# Designing an antibody against a phosphopantetheine-binding protein

This site on a phosphopantetheine-binding protein mixes exposed hydrophobic side chains with charged groups and loop backbone. An antibody must cover the greasy parts without stranding polar atoms away from water or a hydrogen-bonding partner. All structures and outcomes here come from computation, not from measurement.

Target: MNSPWDPRFEALMRAALRLLEPDEPLLPDLPTTDYGLDSLAMVELLLGIEETYGIWIPDDVVEPGLFATPEMLWNTVAELCGSDSSSMT

Starting antibody: VH: EVQLVQSGAEVKKPGASVKVSCKASGYTFTKYYHHWVRQAPGQGLEWIGGIYPGSGETKYRQKFQGRVTMTADTSTSTVYMELSSLRSEDTAVYYCARLSSFGNGGYFSQVLDVWGQGTLVTVSS VL: DVQVTQSPSSLSASVGDRVTITCRSSQSSPFVDSDYLLSWYLHKPGKAPQLLIYEASTRASGVPDRFSGSGSGTDFTLTISSLQPEDFATYYCMQDLSGLPTFGQGTKVEIK

The predicted pose of the binder on its target:
């Protein structure tokens, strides 16, 4: 199954999900806490997102449910990046 | 048509404040970060700060912290930059710009793709 | 502090010349390849800056083939293969790290 996100987001998620095996697929609905996403990993994941995408994530966006699955987090990142111009090419 | 249109030139005295406006059109204003960049005579481009109009949250370059305020009015799709305690070295052309995603094959790269025409601010005694 | 240094600061060239401008960043990210963070802009007096290159090497839409970007890590290059009259301008590289864009000091390309 092709991921709904770019490879850089895939790499960030895999680094944060310490219990996800390298050959295991990163599923969009994967329950992240079952795969080792703790509060420290969430902070490091946010920092990595900000560096990777050249943005800061507004405080009112950062809520515990944001991290529940990879696709919930990705959808928020894509929205913050203003993806209505060139994301399909 | 996607564009940013800025307010006109300003002449100020040292110690005053200036507020420059930047009106967006042709896109969903609240979904994009907007940044301010200036160029003083004989100098390069210098980032000042940015705002996300969807939340109103700002981030400023440290050297401007305490002197700059950026705001957004979502009802008019306009961002503002106010710079206080002006000095002669604040004489510059001030640009607003939109941060946009560019990419191939699902990659995102953040660039300043849409720029305002610039606003000359002159600070002279 | 993040520093982005361009070389040379200025150059004089003739139409048809090959021009090379370099950009070096003092900082990289442990999370992302620096290529994704680096873009190039053209700026003429009285005009707004214009995006040329993003992701270090990808031309923006409408940018002529004579412009190319290369490099990785901390060292990047913009090349104009055959300089045209409209290319006399100042060129900037920019690195955006965590919502903190940093421009190089610029390279002014002047007519000889």
């Amino acid at each position: 199954m092709n991921s709904p996100w770019d490879p850089r987001f895939e790499a960030l998620m895999r680094a944060a999900l310490r219990l996800l095996e390298p050959d295991e697929p990163l599923l969009p609905d994967l329950p992240t806490t079952d795969y080792g996403l703790d509060s420290l990993a969430m902070v490091e994941l946010l920092l990595g997102i900000e560096e990777t995408y050249g943005i800061w994530i507004p405080d009112d966006v950062v809520e515990p449910g944001l991290f529940a699955t990879p696709e919930m987090l990705w959808n928020t990142v894509a929205e913050l990046c203003g993806s209505d111009s060139s994301s399909m090419t | 048509e996607v564009q940013l249109v800025q307010s006109g030139a300003e002449v100020k005295k040292p110690g005053a404040s200036v507020k420059v406006s930047c009106k967006a059109s042709g896109y969903t204003f609240t979904k994009y970060y907007h940044h301010w960049v200036r160029q003083a005579p004989g100098q390069g481009l210098e980032w000042i700060g940015g705002i996300y109009p969807g939340s109103g949250e700002t981030k400023y370059r440290q050297k401007f912290q305490g002197r700059v305020t950026m705001t957004a009015d979502t009802s008019t799709s306009t961002v503002y930059m106010e710079l206080s305690s002006l000095r002669s070295e604040d004489t510059a052309v001030y640009y607003c710009a939109r941060l946009s995603s560019f990419g191939n094959g699902g990659y995102f790269s953040q660039v300043l793709d849409v720029w305002g025409q610039g606003t000359l601010v002159t600070v002279s005694s | 502090d993040v520093q982005v240094t361009q070389s040379p600061s200025s150059l004089s060239a003739s139409v048809g010349d090959r021009v090379t401008i370099t950009c070096r960043s003092s900082q990289s990210s442990p999370f992302v390849d620096s290529d994704y963070l680096l873009s190039w802009y053209l700026h003429k007096p009285g005009k707004a800056p214009q995006l040329l290159i993003y992701e270090a090497s990808t031309r923006a839409s409408g940018v002529p083939d004579r412009f190319s970007g290369s490099g990785s890590g901390t060292d990047f290059t913009l090349t104009i293969s055959s300089l045209q009259p409209e290319d006399f301008a100042t060129y900037y590289c920019m690195q955006d790290l965590s919502g903190l864009p940093t421009f190089g000091q610029g390279t002014k390309v002047e007519i000889k």

Antibody residues carry the prefix VH or VL, and unprefixed residues belong to the target. Numbering runs sequentially along each chain. Each mutant is made from and compared with the reference, the best design so far.

1. What follows from VH E57G/Q110T, in CDR-H2 and CDR-H3? The mutant is predicted to bind better and becomes the reference. VH Gly57 gives up packing on Pro58 and a hydrogen bond to the Asp59 backbone, but removes a negative charge beside that aspartate. VH Thr110 keeps the Cys81 contact and trades packing on Tyr53 for a hydrogen bond to its backbone. Either reduced repulsion or the new bond could be responsible.

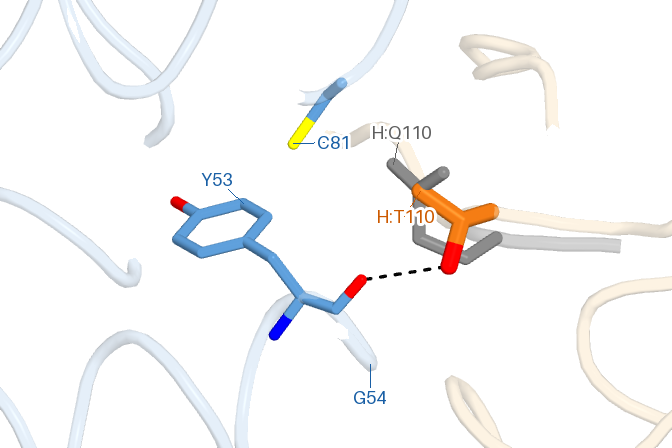
VH Q110T near Tyr53, Gly54 and Cys81, with the old side chain gray, the new one orange and target residues blue. These views use one predicted model apiece and draw its polar contacts as dashes; only those that persist from model to model count as bonds in the text.

2. How does VH Y52I, in CDR-H2, fare? It is strongly disfavored by the calculation, which finds no reliable pose. VH Tyr52 lies against Pro58 and Leu80, and a shorter, branched side chain probably cannot span both.

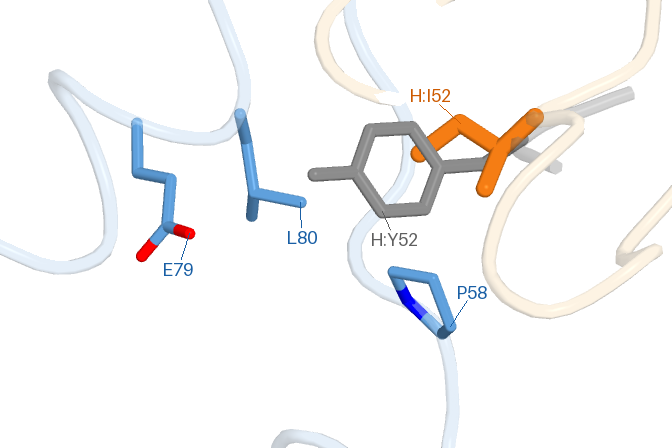
VH Y52I beside Pro58, Glu79 and Leu80.

3. What about VH Y52K at the same position? Predicted binding is far worse. Lysine reaches Leu80 but loses Pro58, and the bond between the backbones of VH Ser101 and Cys81 disappears. A flexible, charged chain seems a poor substitute for tyrosine's broad face.

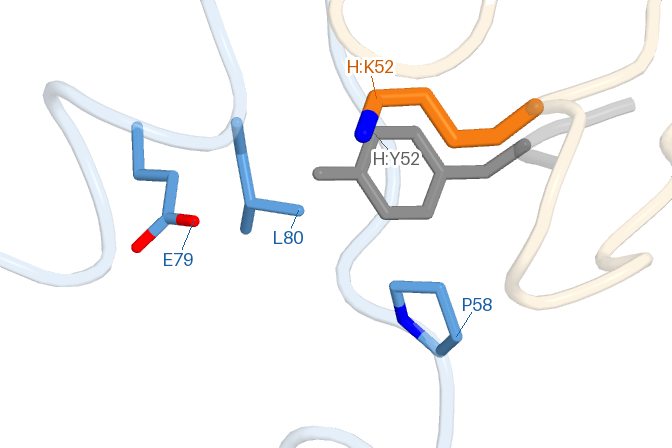
VH Y52K beside Pro58, Glu79 and Leu80.

4. What does VH F108I/VL L97W, in CDR-H3 and CDR-L3, do? It is predicted to stabilize the complex, and both swaps are kept. VH Ile108 rests against Tyr53, Trp74 and Cys81 as phenylalanine did, retaining the backbone bond to Asp6 but not Arg8. VL Trp97 packs against Glu51, which leucine only grazed. Added coverage there or a better hydrophobic fit in CDR-H3 may outweigh the losses, which include a backbone bond between VL Ser98 and Glu50.

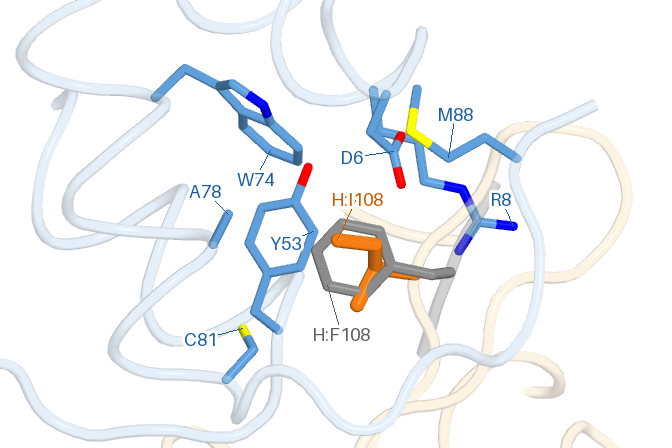
VH F108I among Asp6, Arg8, Tyr53, Trp74 and Cys81.

5. How does the complex respond to VL L37Y/G99H, in CDR-L1 and CDR-L3? It is predicted to be greatly destabilized. The contact at VL position 37 shifts from Tyr53 to Thr52, and VL His99 presses on Glu51 where glycine had skimmed the neighboring surface. VL Ser29 loses its hydrogen bond to Glu51, and VL Val32 leaves Arg8 and Thr52, suggesting that added bulk displaces CDR-L1.

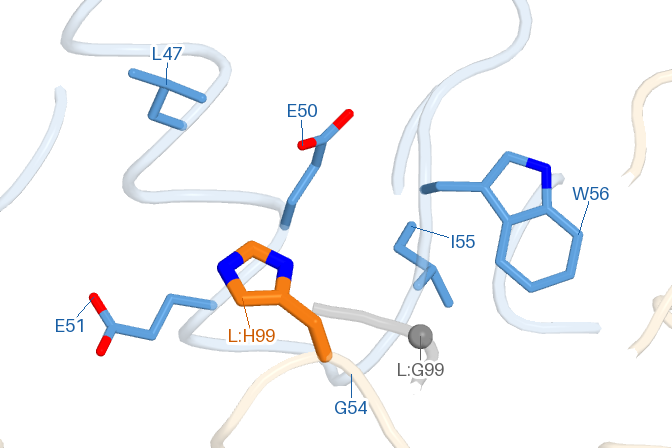
VL G99H near Glu50, Glu51, Gly54 and Trp56.

6. What happens with VH G50V/VL V32H, in CDR-H2 and CDR-L1? The mutant is predicted to bind far worse and cannot be placed confidently. VH Gly50 sits at the edge of Trp56, while VL Val32 contacts Arg8 and Thr52. Both replacements are larger, so either could crowd the interface.

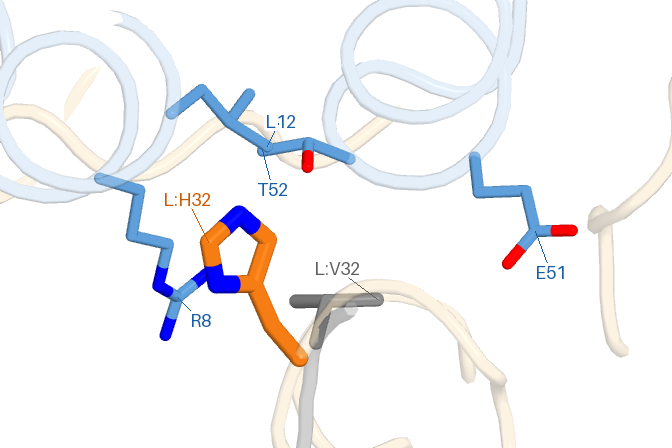
VL V32H laid onto the earlier design's pose, near Arg8, Leu12, Glu51 and Thr52.

7. Where does VH G57N/I108T leave the design? The calculation disfavors it. VH Asn57 gains a hydrogen bond to Trp56 and contact with Pro58. However, VH Thr108 only brushes Arg8, losing isoleucine's packing on Tyr53, Trp74 and Cys81 and its backbone bond to Asp6. Uncovering that hydrophobic patch plausibly costs more than asparagine adds.

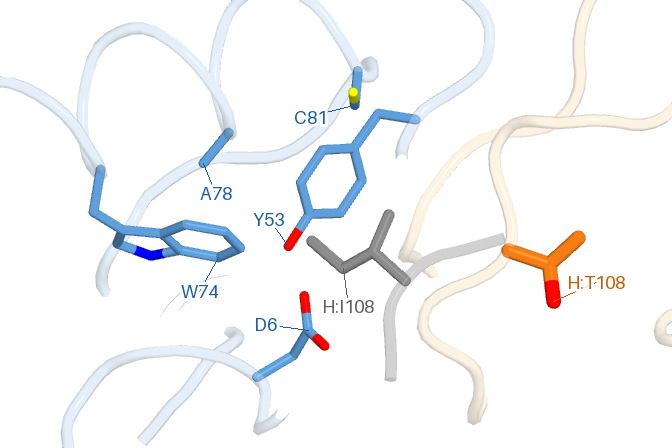
VH I108T with Asp6, Tyr53, Trp74 and Cys81.

8. What is the effect of VH Y33R, in CDR-H1? Predicted binding falls sharply, and no dependable pose emerges. VH Tyr33 packs against Ile55, Trp56 and Leu80 while hydrogen-bonding to the Trp56 backbone. Arginine can donate hydrogen bonds, but its shape and charge probably suit these nonpolar neighbors poorly.

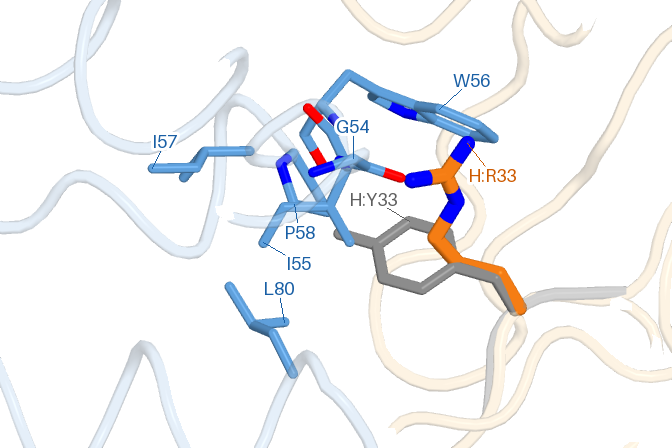
VH Y33R laid onto the earlier design's pose, near Ile55, Trp56 and Leu80.

9. How does VH Y52F/T110I compare with the reference? It is heavily disfavored by the calculation, and its pose is uncertain. Phenylalanine removes the hydroxyl from the ring beside Pro58 and Leu80, while isoleucine adds bulk and cannot make threonine's side-chain bond to the Tyr53 backbone. This pair cannot show which change matters.

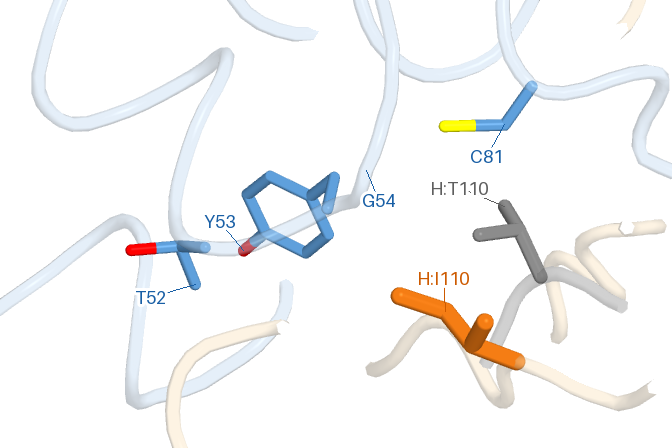
VH T110I near Thr52, Tyr53, Gly54 and Cys81.

10. What comes of VH H35Y/VL S98N, in CDR-H1 and CDR-L3? The swaps are predicted to destabilize the complex severely, leaving no trustworthy pose. VH His35 contacts Trp56 and VL Ser98 contacts Glu50. One or both positions may lack room for a larger residue.

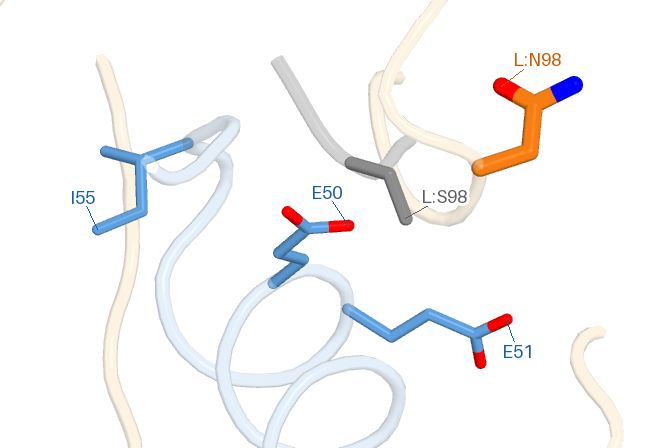
VL S98N laid onto the earlier design's pose, near Glu50, Glu51 and Ile55.

11. And VH T58V/VL P30K, in CDR-H2 and CDR-L1? This mutant is predicted to bind far worse, with no settled pose. VH Thr58 only grazes Trp56, as VL Pro30 does Glu51, so direct contacts do not explain the result. Losing proline's rigidity or threonine's hydroxyl might alter a loop's shape.

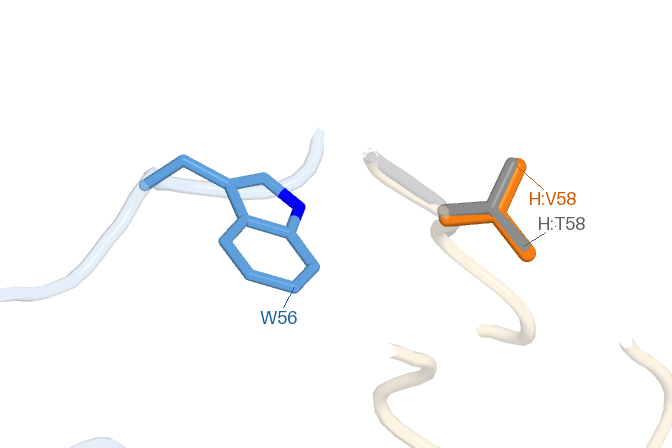
VH T58V laid onto the earlier design's pose, near Trp56.

12. What does VH T110V do alone? Predicted binding is about unchanged, and the reference keeps threonine. The similarly shaped valine loses the hydrogen bond to the Tyr53 backbone but packs against Gly54 as well as Cys81. That bond therefore appears dispensable when a small, branched side chain fills the space.

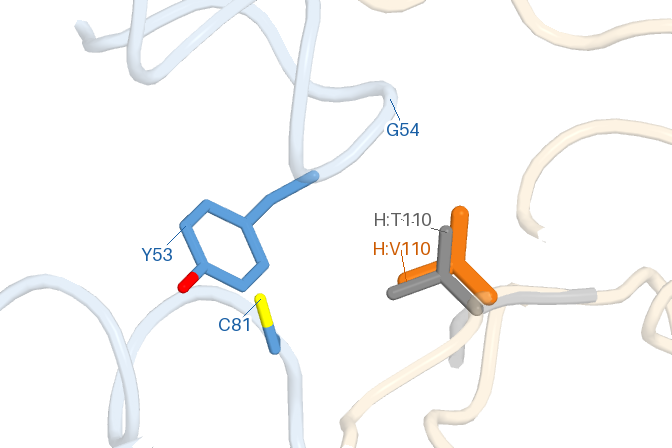
VH T110V beside Tyr53, Gly54 and Cys81.

13. How does VH Y32H/I108L, in CDR-H1 and CDR-H3, turn out? It is favored by the calculation and becomes the reference. VH His32 retains tyrosine's contact with Gly82, and VH Leu108 keeps isoleucine's partners, Asp6, Tyr53, Trp74 and Cys81. Elsewhere, VL Phe31 regains contact with Leu12. Leucine's different branching may fit better, but these similar contacts single out neither swap.

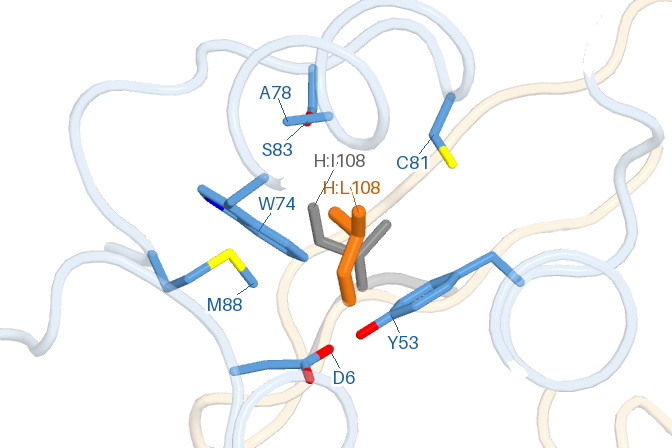
VH I108L among Asp6, Tyr53, Trp74, Cys81 and Met88.

14. What results from VH Y107E/L108F, at adjacent CDR-H3 positions? The mutant is predicted to bind worse. VH Glu107 gives up tyrosine's packing on Pro7 and Arg8 and brings a negative charge close to Asp6. VH Phe108 still covers Tyr53, Trp74 and Cys81, making glutamate the likelier cause, although it is not tested alone.

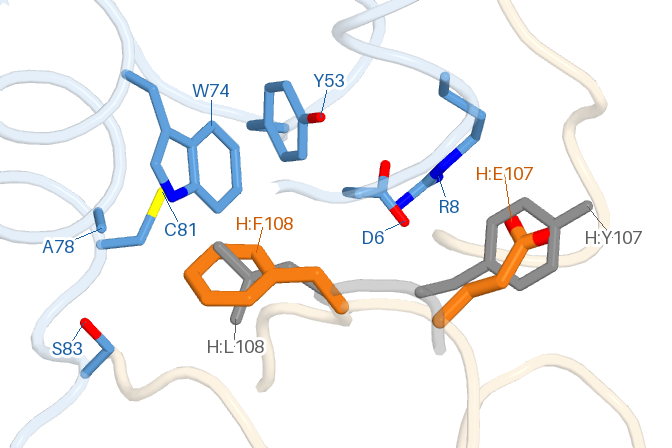
VH Y107E/L108F near Asp6, Arg8, Tyr53, Trp74 and Cys81.

15. How does the calculation treat VH Y33I? It strongly disfavors the swap and yields no convincing pose. Isoleucine is hydrophobic, but lacks tyrosine's reach across Ile55, Trp56 and Leu80 and its hydroxyl for bonding to the Trp56 backbone. Greasiness alone seems insufficient here.

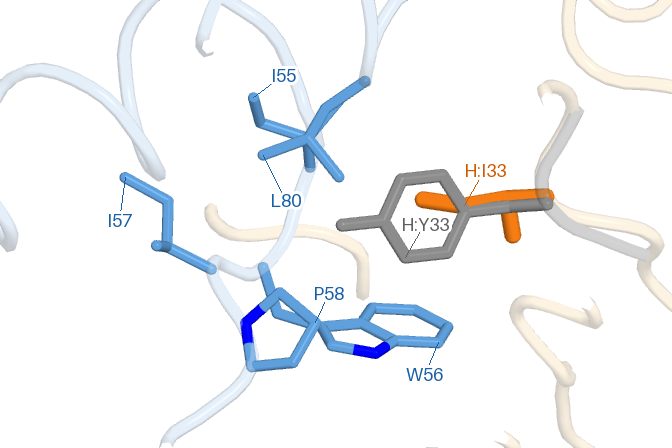
VH Y33I beside Ile55, Trp56 and Leu80.

16. What happens with VH Y33W/VL G99K? A large destabilization is predicted, and the pose is unresolved. Tryptophan keeps an aromatic face but is bulkier than tyrosine and lacks its hydroxyl. Lysine adds a long, charged chain where VL Gly99 lies close to Glu50, Gly54, Ile55 and Trp56. Either could spoil the fit.

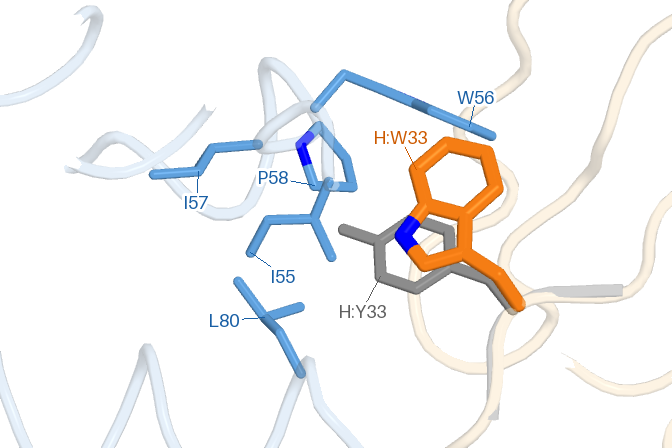
VH Y33W laid onto the earlier design's pose, near Ile55, Trp56 and Leu80.

17. What does VH S101G, in CDR-H3, change? The mutant is predicted to bind better, and the swap is carried forward. Glycine loses serine's packing and side-chain hydrogen bond at Cys81, yet the bond between the two backbones persists. Lost contacts do not explain the gain, but glycine may let the loop settle with less strain.

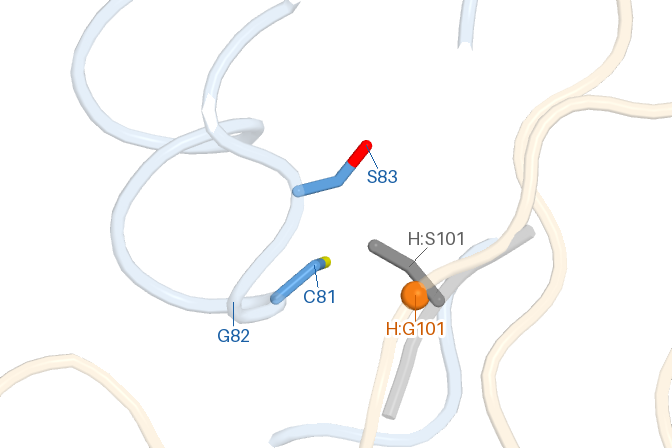
VH S101G beside Cys81, Gly82 and Ser83.

18. How does VH Y33Q fare? It is predicted to bind far worse. Glutamine preserves the contacts with Ile55 and Trp56 and even the hydrogen bond to the Trp56 backbone, but loses Leu80. VH Tyr107 also leaves Asp6, and VL Phe31 leaves Leu47. The hydrogen bond apparently cannot stand in for the packing of tyrosine's ring.

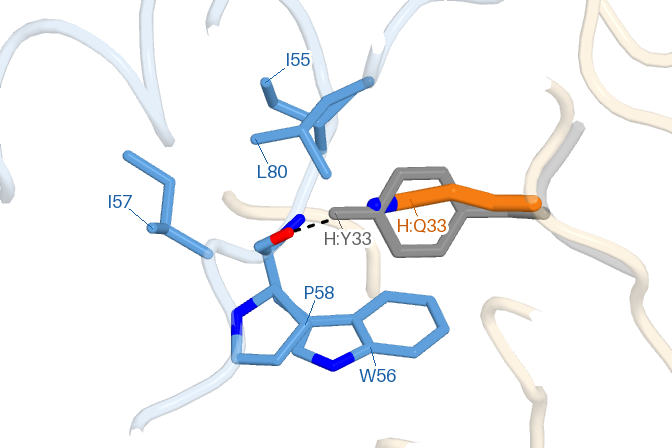
VH Y33Q beside Ile55, Trp56 and Leu80.

The best design overall is mutant 17, which is predicted to bind far better than the start and has a confidently modelled interface. It carries VH Y32H/E57G/S101G/F108L/Q110T and VL L97W.

Final antibody: VH: EVQLVQSGAEVKKPGASVKVSCKASGYTFTKHYHHWVRQAPGQGLEWIGGIYPGSGGTKYRQKFQGRVTMTADTSTSTVYMELSSLRSEDTAVYYCARLSGFGNGGYLSTVLDVWGQGTLVTVSS VL: DVQVTQSPSSLSASVGDRVTITCRSSQSSPFVDSDYLLSWYLHKPGKAPQLLIYEASTRASGVPDRFSGSGSGTDFTLTISSLQPEDFATYYCMQDWSGLPTFGQGTKVEIK

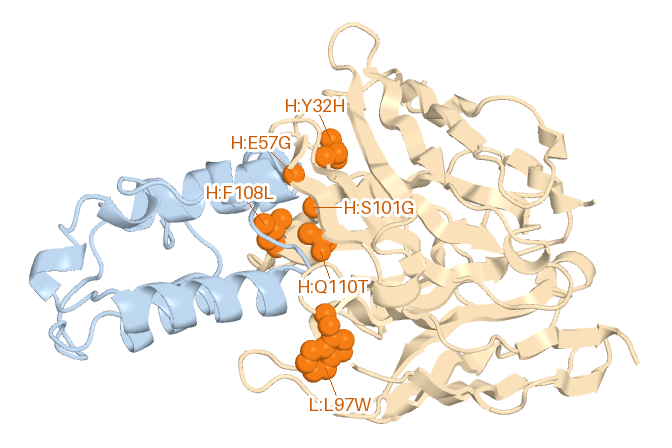
The final complex, with the target pale blue, the antibody pale orange and side chains that differ from the start as orange spheres.

The predictions favor tyrosine at VH positions 33 and 52, over the patch formed by Ile55, Trp56, Pro58 and Leu80. In the final model each combines ring packing with a hydrogen bond to target backbone, at Trp56 and Glu79 respectively. The patch at Tyr53, Trp74 and Cys81 appears to want a hydrophobic residue such as VH Leu108, though that evidence comes from paired swaps. Beside Cys81, the calculation prefers VH Gly101 and accepts threonine or valine at VH position 110. VH Tyr107 covers Asp6, Pro7 and Arg8, while VL Ser29, VL Phe31, VL Val32 and VL Trp97 surround Glu51.

The predictions argue against replacing VH Tyr33 or VH Tyr52. More tentatively, they discourage acidic side chains near Asp6 or Asp59, a small polar residue at VH position 108, and extra bulk at close approaches such as VL Gly99.